# Substitutions in a minibinder against a Knr4/Smi1-like protein

The target is a Knr4/Smi1-like domain-containing protein from Prevotellaceae.

Target sequence: MDIQQLFDRYLALSEARRKGYTESLGLPDPEATQKMEFAAGTPLPALLVCIYNKVSGTPRQCKREDFIDFIPGFRLPHLREWSAAYEALKLVHGAEWLPLLHDGERGYYAINRTTDEVAITFLDEFAFIDTVSLNSVNFMQTLVANYERKVYSVDRYGLLDFDERREGEVAREINPDVDYWMEE

Starting binder: MTLIEVIRAFFIRLAAASSREEQEAAVEALARDLSESQGIDESKALNAWENGGVDGVMNLIKKLLREERRKR

This is the structural model for those sequences.
Amino acid sequence: MDIQQLFDRYLALSEARRKGYTESLGLPDPEATQKMEFAAGTPLPALLVCIYNKVSGTPRQCKREDFIDFIPGFRLPHLREWSAAYEALKLVHGAEWLPLLHDGERGYYAINRTTDEVAITFLDEFAFIDTVSLNSVNFMQTLVANYERKVYSVDRYGLLDFDERREGEVAREINPDVDYWMEE
Amino acid sequence: MTLIEVIRAFFIRLAAASSREEQEAAVEALARDLSESQGIDESKALNAWENGGVDGVMNLIKKLLREERRKR
Repeated sequence: MDIQQLFDRYLALSEARRKGYTESLGLPDPEATQKMEFAAGTPLPALLVCIYNKVSGTPRQCKREDFIDFIPGFRLPHLREWSAAYEALKLVHGAEWLPLLHDGERGYYAINRTTDEVAITFLDEFAFIDTVSLNSVNFMQTLVANYERKVYSVDRYGLLDFDERREGEVAREINPDVDYWMEE
Repeated sequence: MTLIEVIRAFFIRLAAASSREEQEAAVEALARDLSESQGIDESKALNAWENGGVDGVMNLIKKLLREERRKR
């Protein structure tokens, strides 16, 4: 499956478990790609184009707690908040890392504009950036697999939850060359 | 002490160290701080030092931070 098909499948899996979630992501802004490329000074990786051609993201002020998470703990940042997320990442890790997901605090997933790698970072003291997938296709394949293999689930309050051990197993299978997922 | 506070204290001691003996003392303090505050056996930091010097200890620190951050 290509990156567009993987994103569409992930949204469908999310919607099946949380009715109304896709609508909560808002309508796409026809100028989204132009605005993001202007802010970043670079053409965007295909995954970011796929996302923001279809949705606008989850605003900071989302009142539906059950619609905040795109994956457990992290939201798709709303387009109007994307530039601020990029500036925060750029200050610590430089211009190559574009925001992909945000936890509303210091946690980010980022995509490398040159290599298409996806990484996780926390902008705390001693901020390391750790590759979790070598490319965005592997990243989205992992997310789809997490729903299909029931690593992700919706709890009794409607909130997205996950099985941490099984997440590691699925991620290692799909991303075998990635140190982040290797067992000690 | 939190894991971050332990690591910060270690880097302060390491930056002040002007000999291998002082570096070893900083690693010994790190080992004690990890044991007392995080329940990590003192041998982890001491073995990392013996096997890889400063680089070994830095790799251990990165692993510990990754583990803590995964729990968020």

All structures and binding effects described here are computational predictions, not measurements.

## E67H

Once E67H is in the sequence, predicted affinity is higher. E67, in binder helix 4, has no lasting partner, whereas H67 lies against target E164 and hydrogen-bonds to it. Replacing an acid with a hydrogen-bond donor plausibly suits this acidic neighbour. The binder also shifts, bringing its F11 and M58 onto target F128 while giving up the salt bridges from its R66 and R72, so the gain may not be purely local. This mutant becomes the parent sequence.

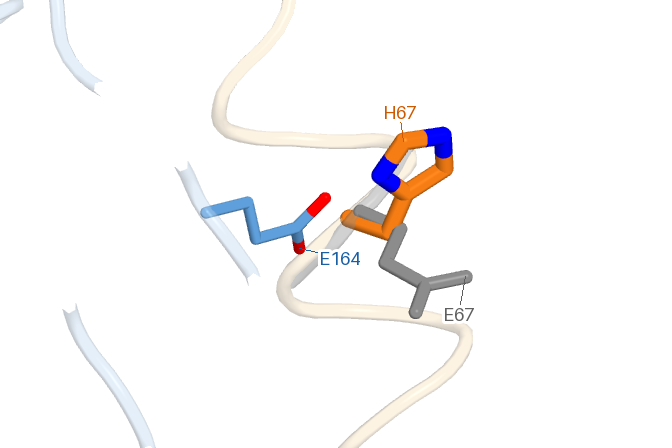
E67H beside target E164, with the old binder laid onto the new pose (old side chain gray, new one orange, target residues blue). In every panel, a dashed line is a polar contact in that particular model; a bond that most other predictions lack is treated as absent in the text.

## R70P

The R70P mutant's computed affinity is about maintained. In helix 4, R70 touches target F74 and F162, pairs with E167 and hydrogen-bonds to the P72 backbone. Proline meets only target G73 and F74. The pose moves, and new contacts, including binder I61 against target F128, may offset the losses. The parent sequence keeps R70.

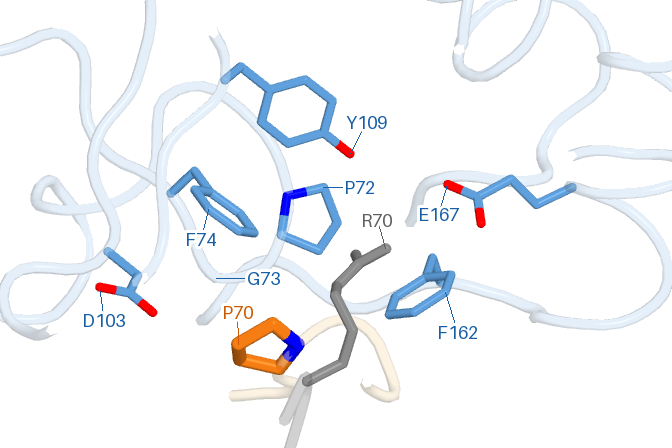
R70P among target residues including P72, G73, F74, F162 and E167.

## R8L

R8L is predicted to make a worse binder. R8, in helix 1, forms a salt bridge with target E125, and with leucine the binder cannot be placed reliably. A short aliphatic side chain may suit this spot poorly, but the lost bridge is not established as the cause. The substitution is dropped.

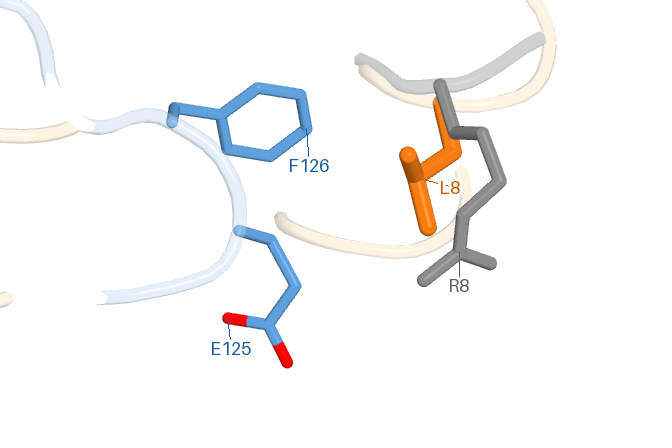
R8L with target E125 and F126.

## K63L

Modelling suggests that the binder roughly retains its affinity with K63L. The helix 4 lysine hydrogen-bonds to the backbone of target M182, while leucine only grazes target E184. Binder R66 and R69 gain hydrogen bonds to the target backbone at Y180 and F126, which may compensate. The parent sequence is unchanged.

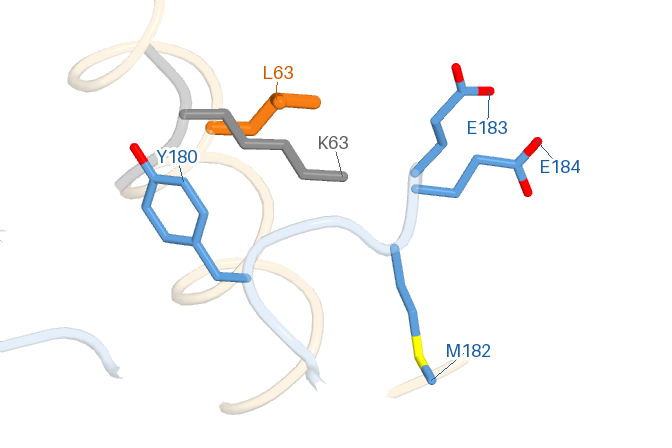
K63L near target Y180, M182, E183 and E184.

## L65D

L65D weakens predicted binding. L65, in helix 4, rests against target F128, and the aspartate mutant has no dependable bound arrangement. A carboxylate is costly to strip of water and probably makes a poor cover for a phenyl ring. L65 stays.

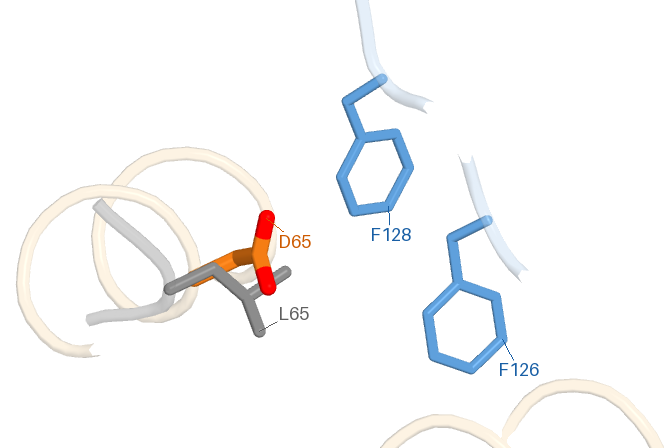
L65D with target F126 and F128.

## K62L

Given K62L, binding is expected to diminish. K62, in helix 4, lies along target F128 and D130 and forms a salt bridge with the latter. The mutant's placement is uncertain. Lysine likely fits because it offers both a hydrocarbon stem for the ring and a charged tip for the acid, while leucine offers only hydrocarbon. K62 is kept.

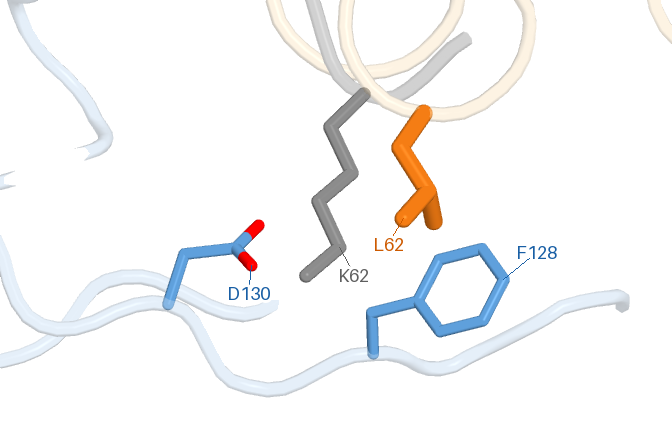
K62L with target F128 and D130.

## I4T + E50R + K71M

With I4T + E50R + K71M in place, predicted affinity is higher. In helix 1, T4 touches target F126 as I4 did. Position 50, in helix 3, has no persistent target contact with either side chain. The clearest change is in helix 4, where K71 had no stable partner and M71 settles against target F162 and E164. A flexible nonpolar chain on an aromatic ring could explain the gain, but no mutant isolates it. All three substitutions enter the parent sequence.

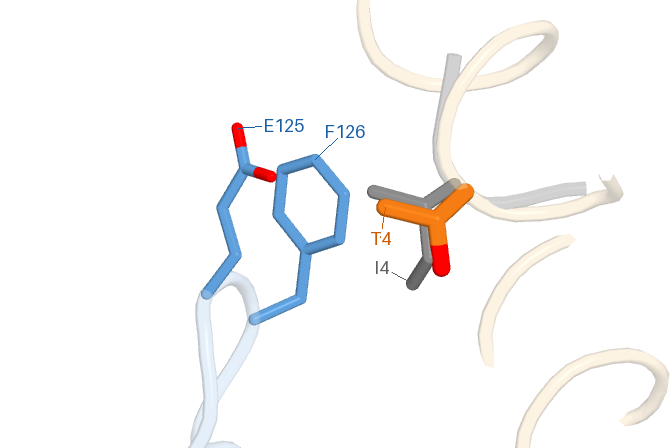
I4T with target E125 and F126.

## R66V

The R66V mutant's computed affinity increases greatly. R66, in helix 4, leans on target Y180 and hydrogen-bonds to its backbone. Valine gives up that bond and nestles among target I120, F122 and Y180. This hydrophobic cluster appears to prefer a compact, branched side chain to a long, charged one. Elsewhere, binder F11 regains target F128 and binder R8 reaches target F126, although binder L65 leaves that ring. V66 is carried forward.

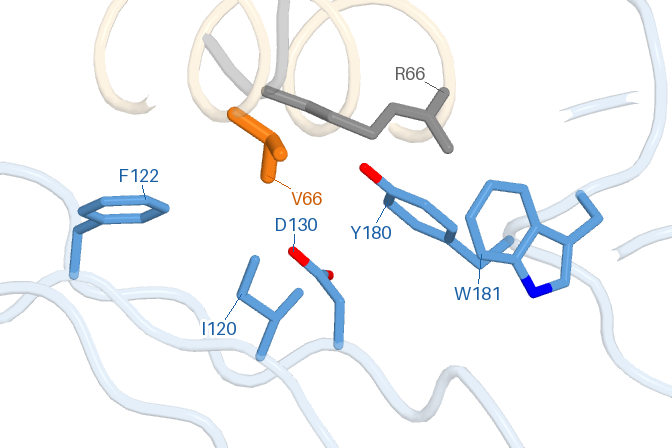
R66V among target I120, F122, D130, Y180 and W181.

## F11Y + L60M + R72P

F11Y + L60M + R72P is predicted to make a much worse binder. Y11, in helix 1, preserves the contacts with target F126 and F128, and M60, in helix 4, still meets target E184. In the terminal loop, P72 disengages, losing the arginine's salt bridge to target D124 along with its like-charge approach to target R106. Binder R69 also loses its hydrogen bond to the target E125 backbone. These lost polar bonds, or a tyrosine hydroxyl in nonpolar surroundings, may be responsible, but the effects cannot be separated. None of the substitutions is kept.

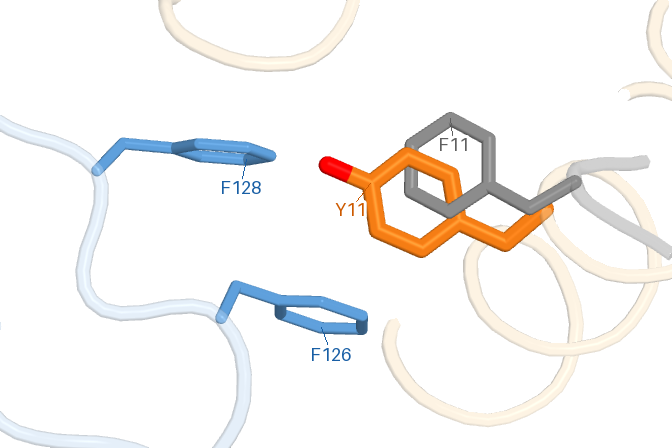
F11Y with target F126 and F128.

## R69F

Modelling suggests that the binder loses affinity with R69F. R69, in helix 4, lies against target F122 and D124, pairs with the D124 charge and hydrogen-bonds to the backbone of E125 and F126. Phenylalanine preserves only the packing, and binder R72 also loses its bridge to target D124. This target loop seems to need arginine's charge and donors as well as its bulk. R69 stays.

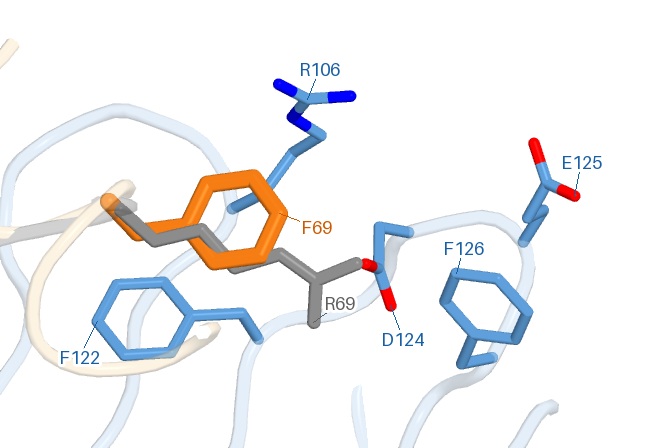
R69F with target R106, F122, D124, E125 and F126.

## R8Y

R8Y leaves predicted binding essentially unchanged. Tyrosine loses the salt bridge to target E125 but stays against target F126, which binder L65 now touches again. The bridge therefore looks dispensable here. An aromatic ring may replace arginine better than leucine does, though R8L was made in an earlier parent sequence. R8 is retained.

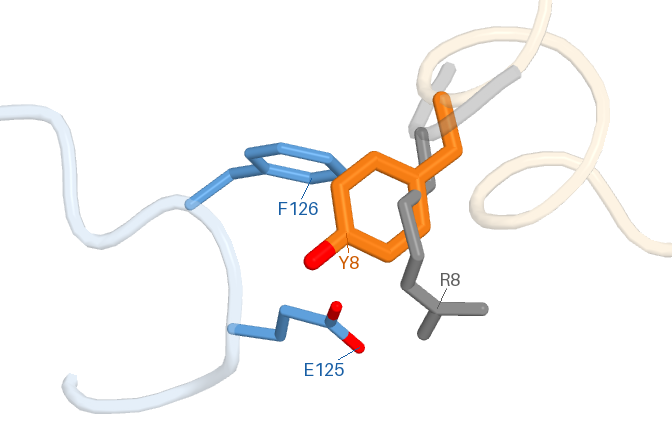
R8Y with target E125 and F126.

## T4F + K63W + R69L

Given T4F + K63W + R69L, binding is expected to fall sharply. In the parent sequence, T4 touches target E125 and F126, K63 bonds to the target backbone at Y180 and M182, and R69 holds the target's D124–F126 loop. No trustworthy complex emerges for the mutant. Harm from removing the R69 polar bonds would agree with R69F, but the bulky new aromatics may also contribute. The set is discarded.

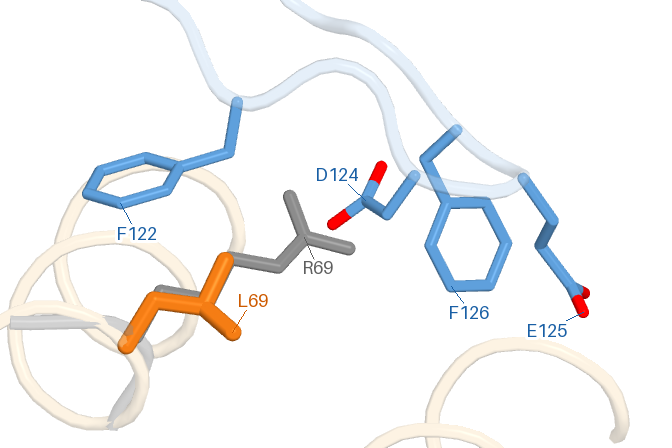
R69L with target F122, D124, E125 and F126.

## M58L + K62R + H67K

Once M58L + K62R + H67K is in helix 4, predicted affinity is lower. L58 loses the methionine's contact with target F128, and K67 merely brushes target E164, without the histidine's hydrogen bond. R62 stays on target F128 and gains a salt bridge to D130 and a bond to the I129 backbone. Meanwhile, binder F11 leaves target F128 and binder V66 leaves target F122. The losses seem to outweigh the new polar bonds, though no single substitution can be blamed. The parent sequence stands.

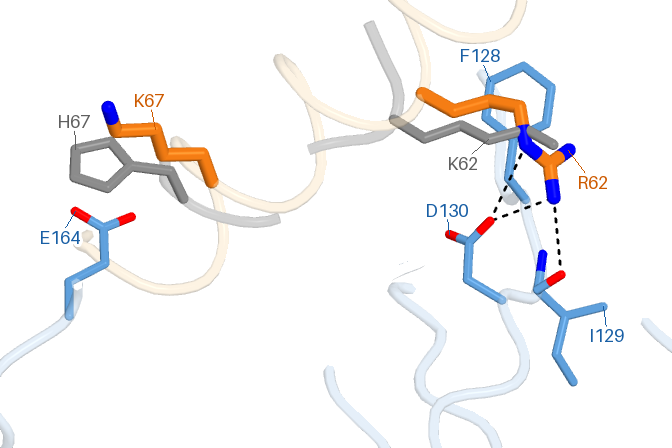
K62R + H67K with target F128, I129, D130 and E164.

## K63I + R70M + R72K

The K63I + R70M + R72K mutant's computed affinity decreases steeply. Isoleucine cannot make the K63 side-chain bonds to the target backbone, methionine cannot replace the R70 bridge to target E167, and lysine has less reach than R72 toward target D124. Removing positive charge opposite an acidic surface is a plausible cause, but the mutant's pose is too uncertain to confirm it. Nothing is carried forward.

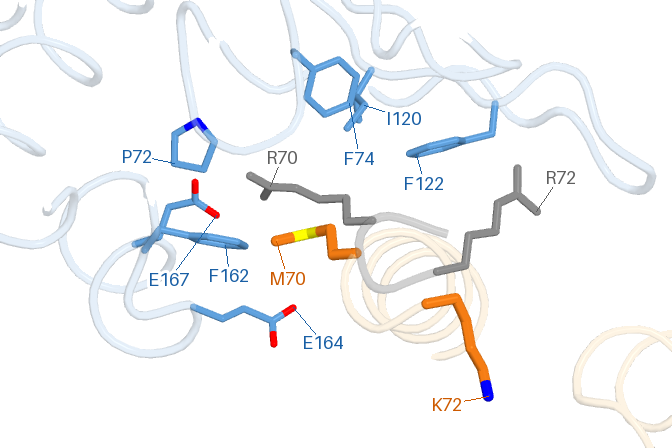
R70M + R72K, with the mutant laid onto the earlier design's pose, near target residues including F74, F122, F162 and E167.

## K63R

K63R is predicted to be a roughly neutral change. Arginine keeps the lysine's packing against target Y180 and its bond to the M182 backbone, and trades the Y180 backbone bond for a salt bridge with target E184. Binder R69 loses its bridge to target D124, so gains and losses may cancel. K63 remains.

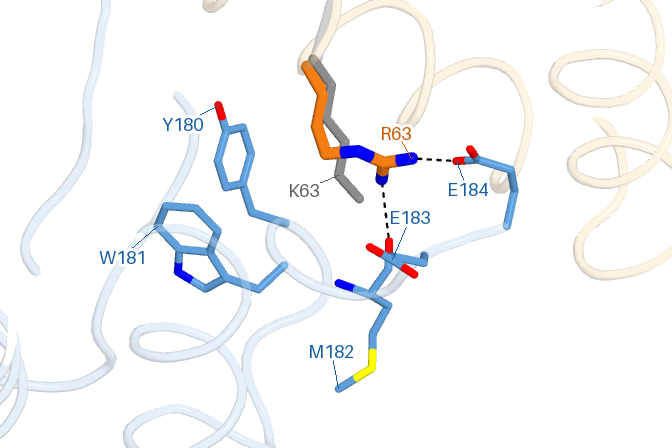
K63R beside target Y180, W181, M182, E183 and E184.

## I4T + E50R + R66V + H67 + M71 in one binder

The best design carries I4T + E50R + R66V + E67H + K71M. It is predicted to bind far better than the starting binder, with a confidently modelled interface.

Final binder: MTLTEVIRAFFIRLAAASSREEQEAAVEALARDLSESQGIDESKALNAWRNGGVDGVMNLIKKLLVHERRMR

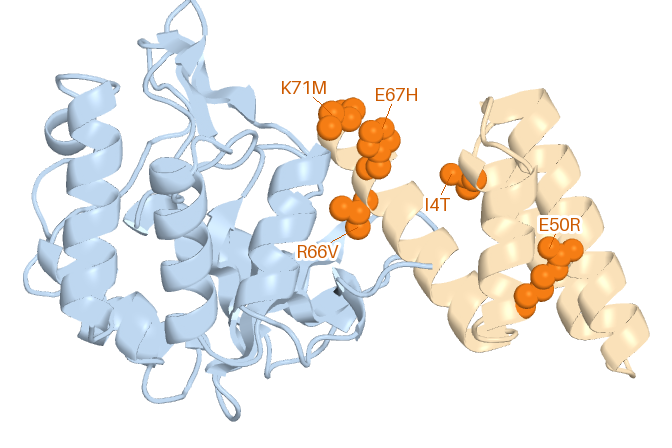
The final complex, with the target pale blue, the binder pale orange and side chains that differ from the start as orange spheres.

## What the predictions favor

Binder helix 4 carries most of the interface, supported by helix 1. The predictions favor a compact hydrophobe at binder position 66, facing target I120, F122 and Y180, and histidine at 67, facing target E164. They also favor nonpolar cover for target F126 and F128, supplied by binder I7, F11, M58 and L65. Binder M71 against target F162 may help as well.

Around this core, the predictions favor long, basic side chains, particularly binder R69 at the target's D124–F126 loop and binder K62 beside target D130. Binder positions 8, 63 and 70 tolerate certain single replacements without a clear gain.

The substitutions to avoid are an acid at binder position 65, leucine at 8 or 62, and a hydrophobe at 69. Extra hydrophobicity appears to pay where it meets a nonpolar cluster, and to cost where it displaces a well-placed polar network.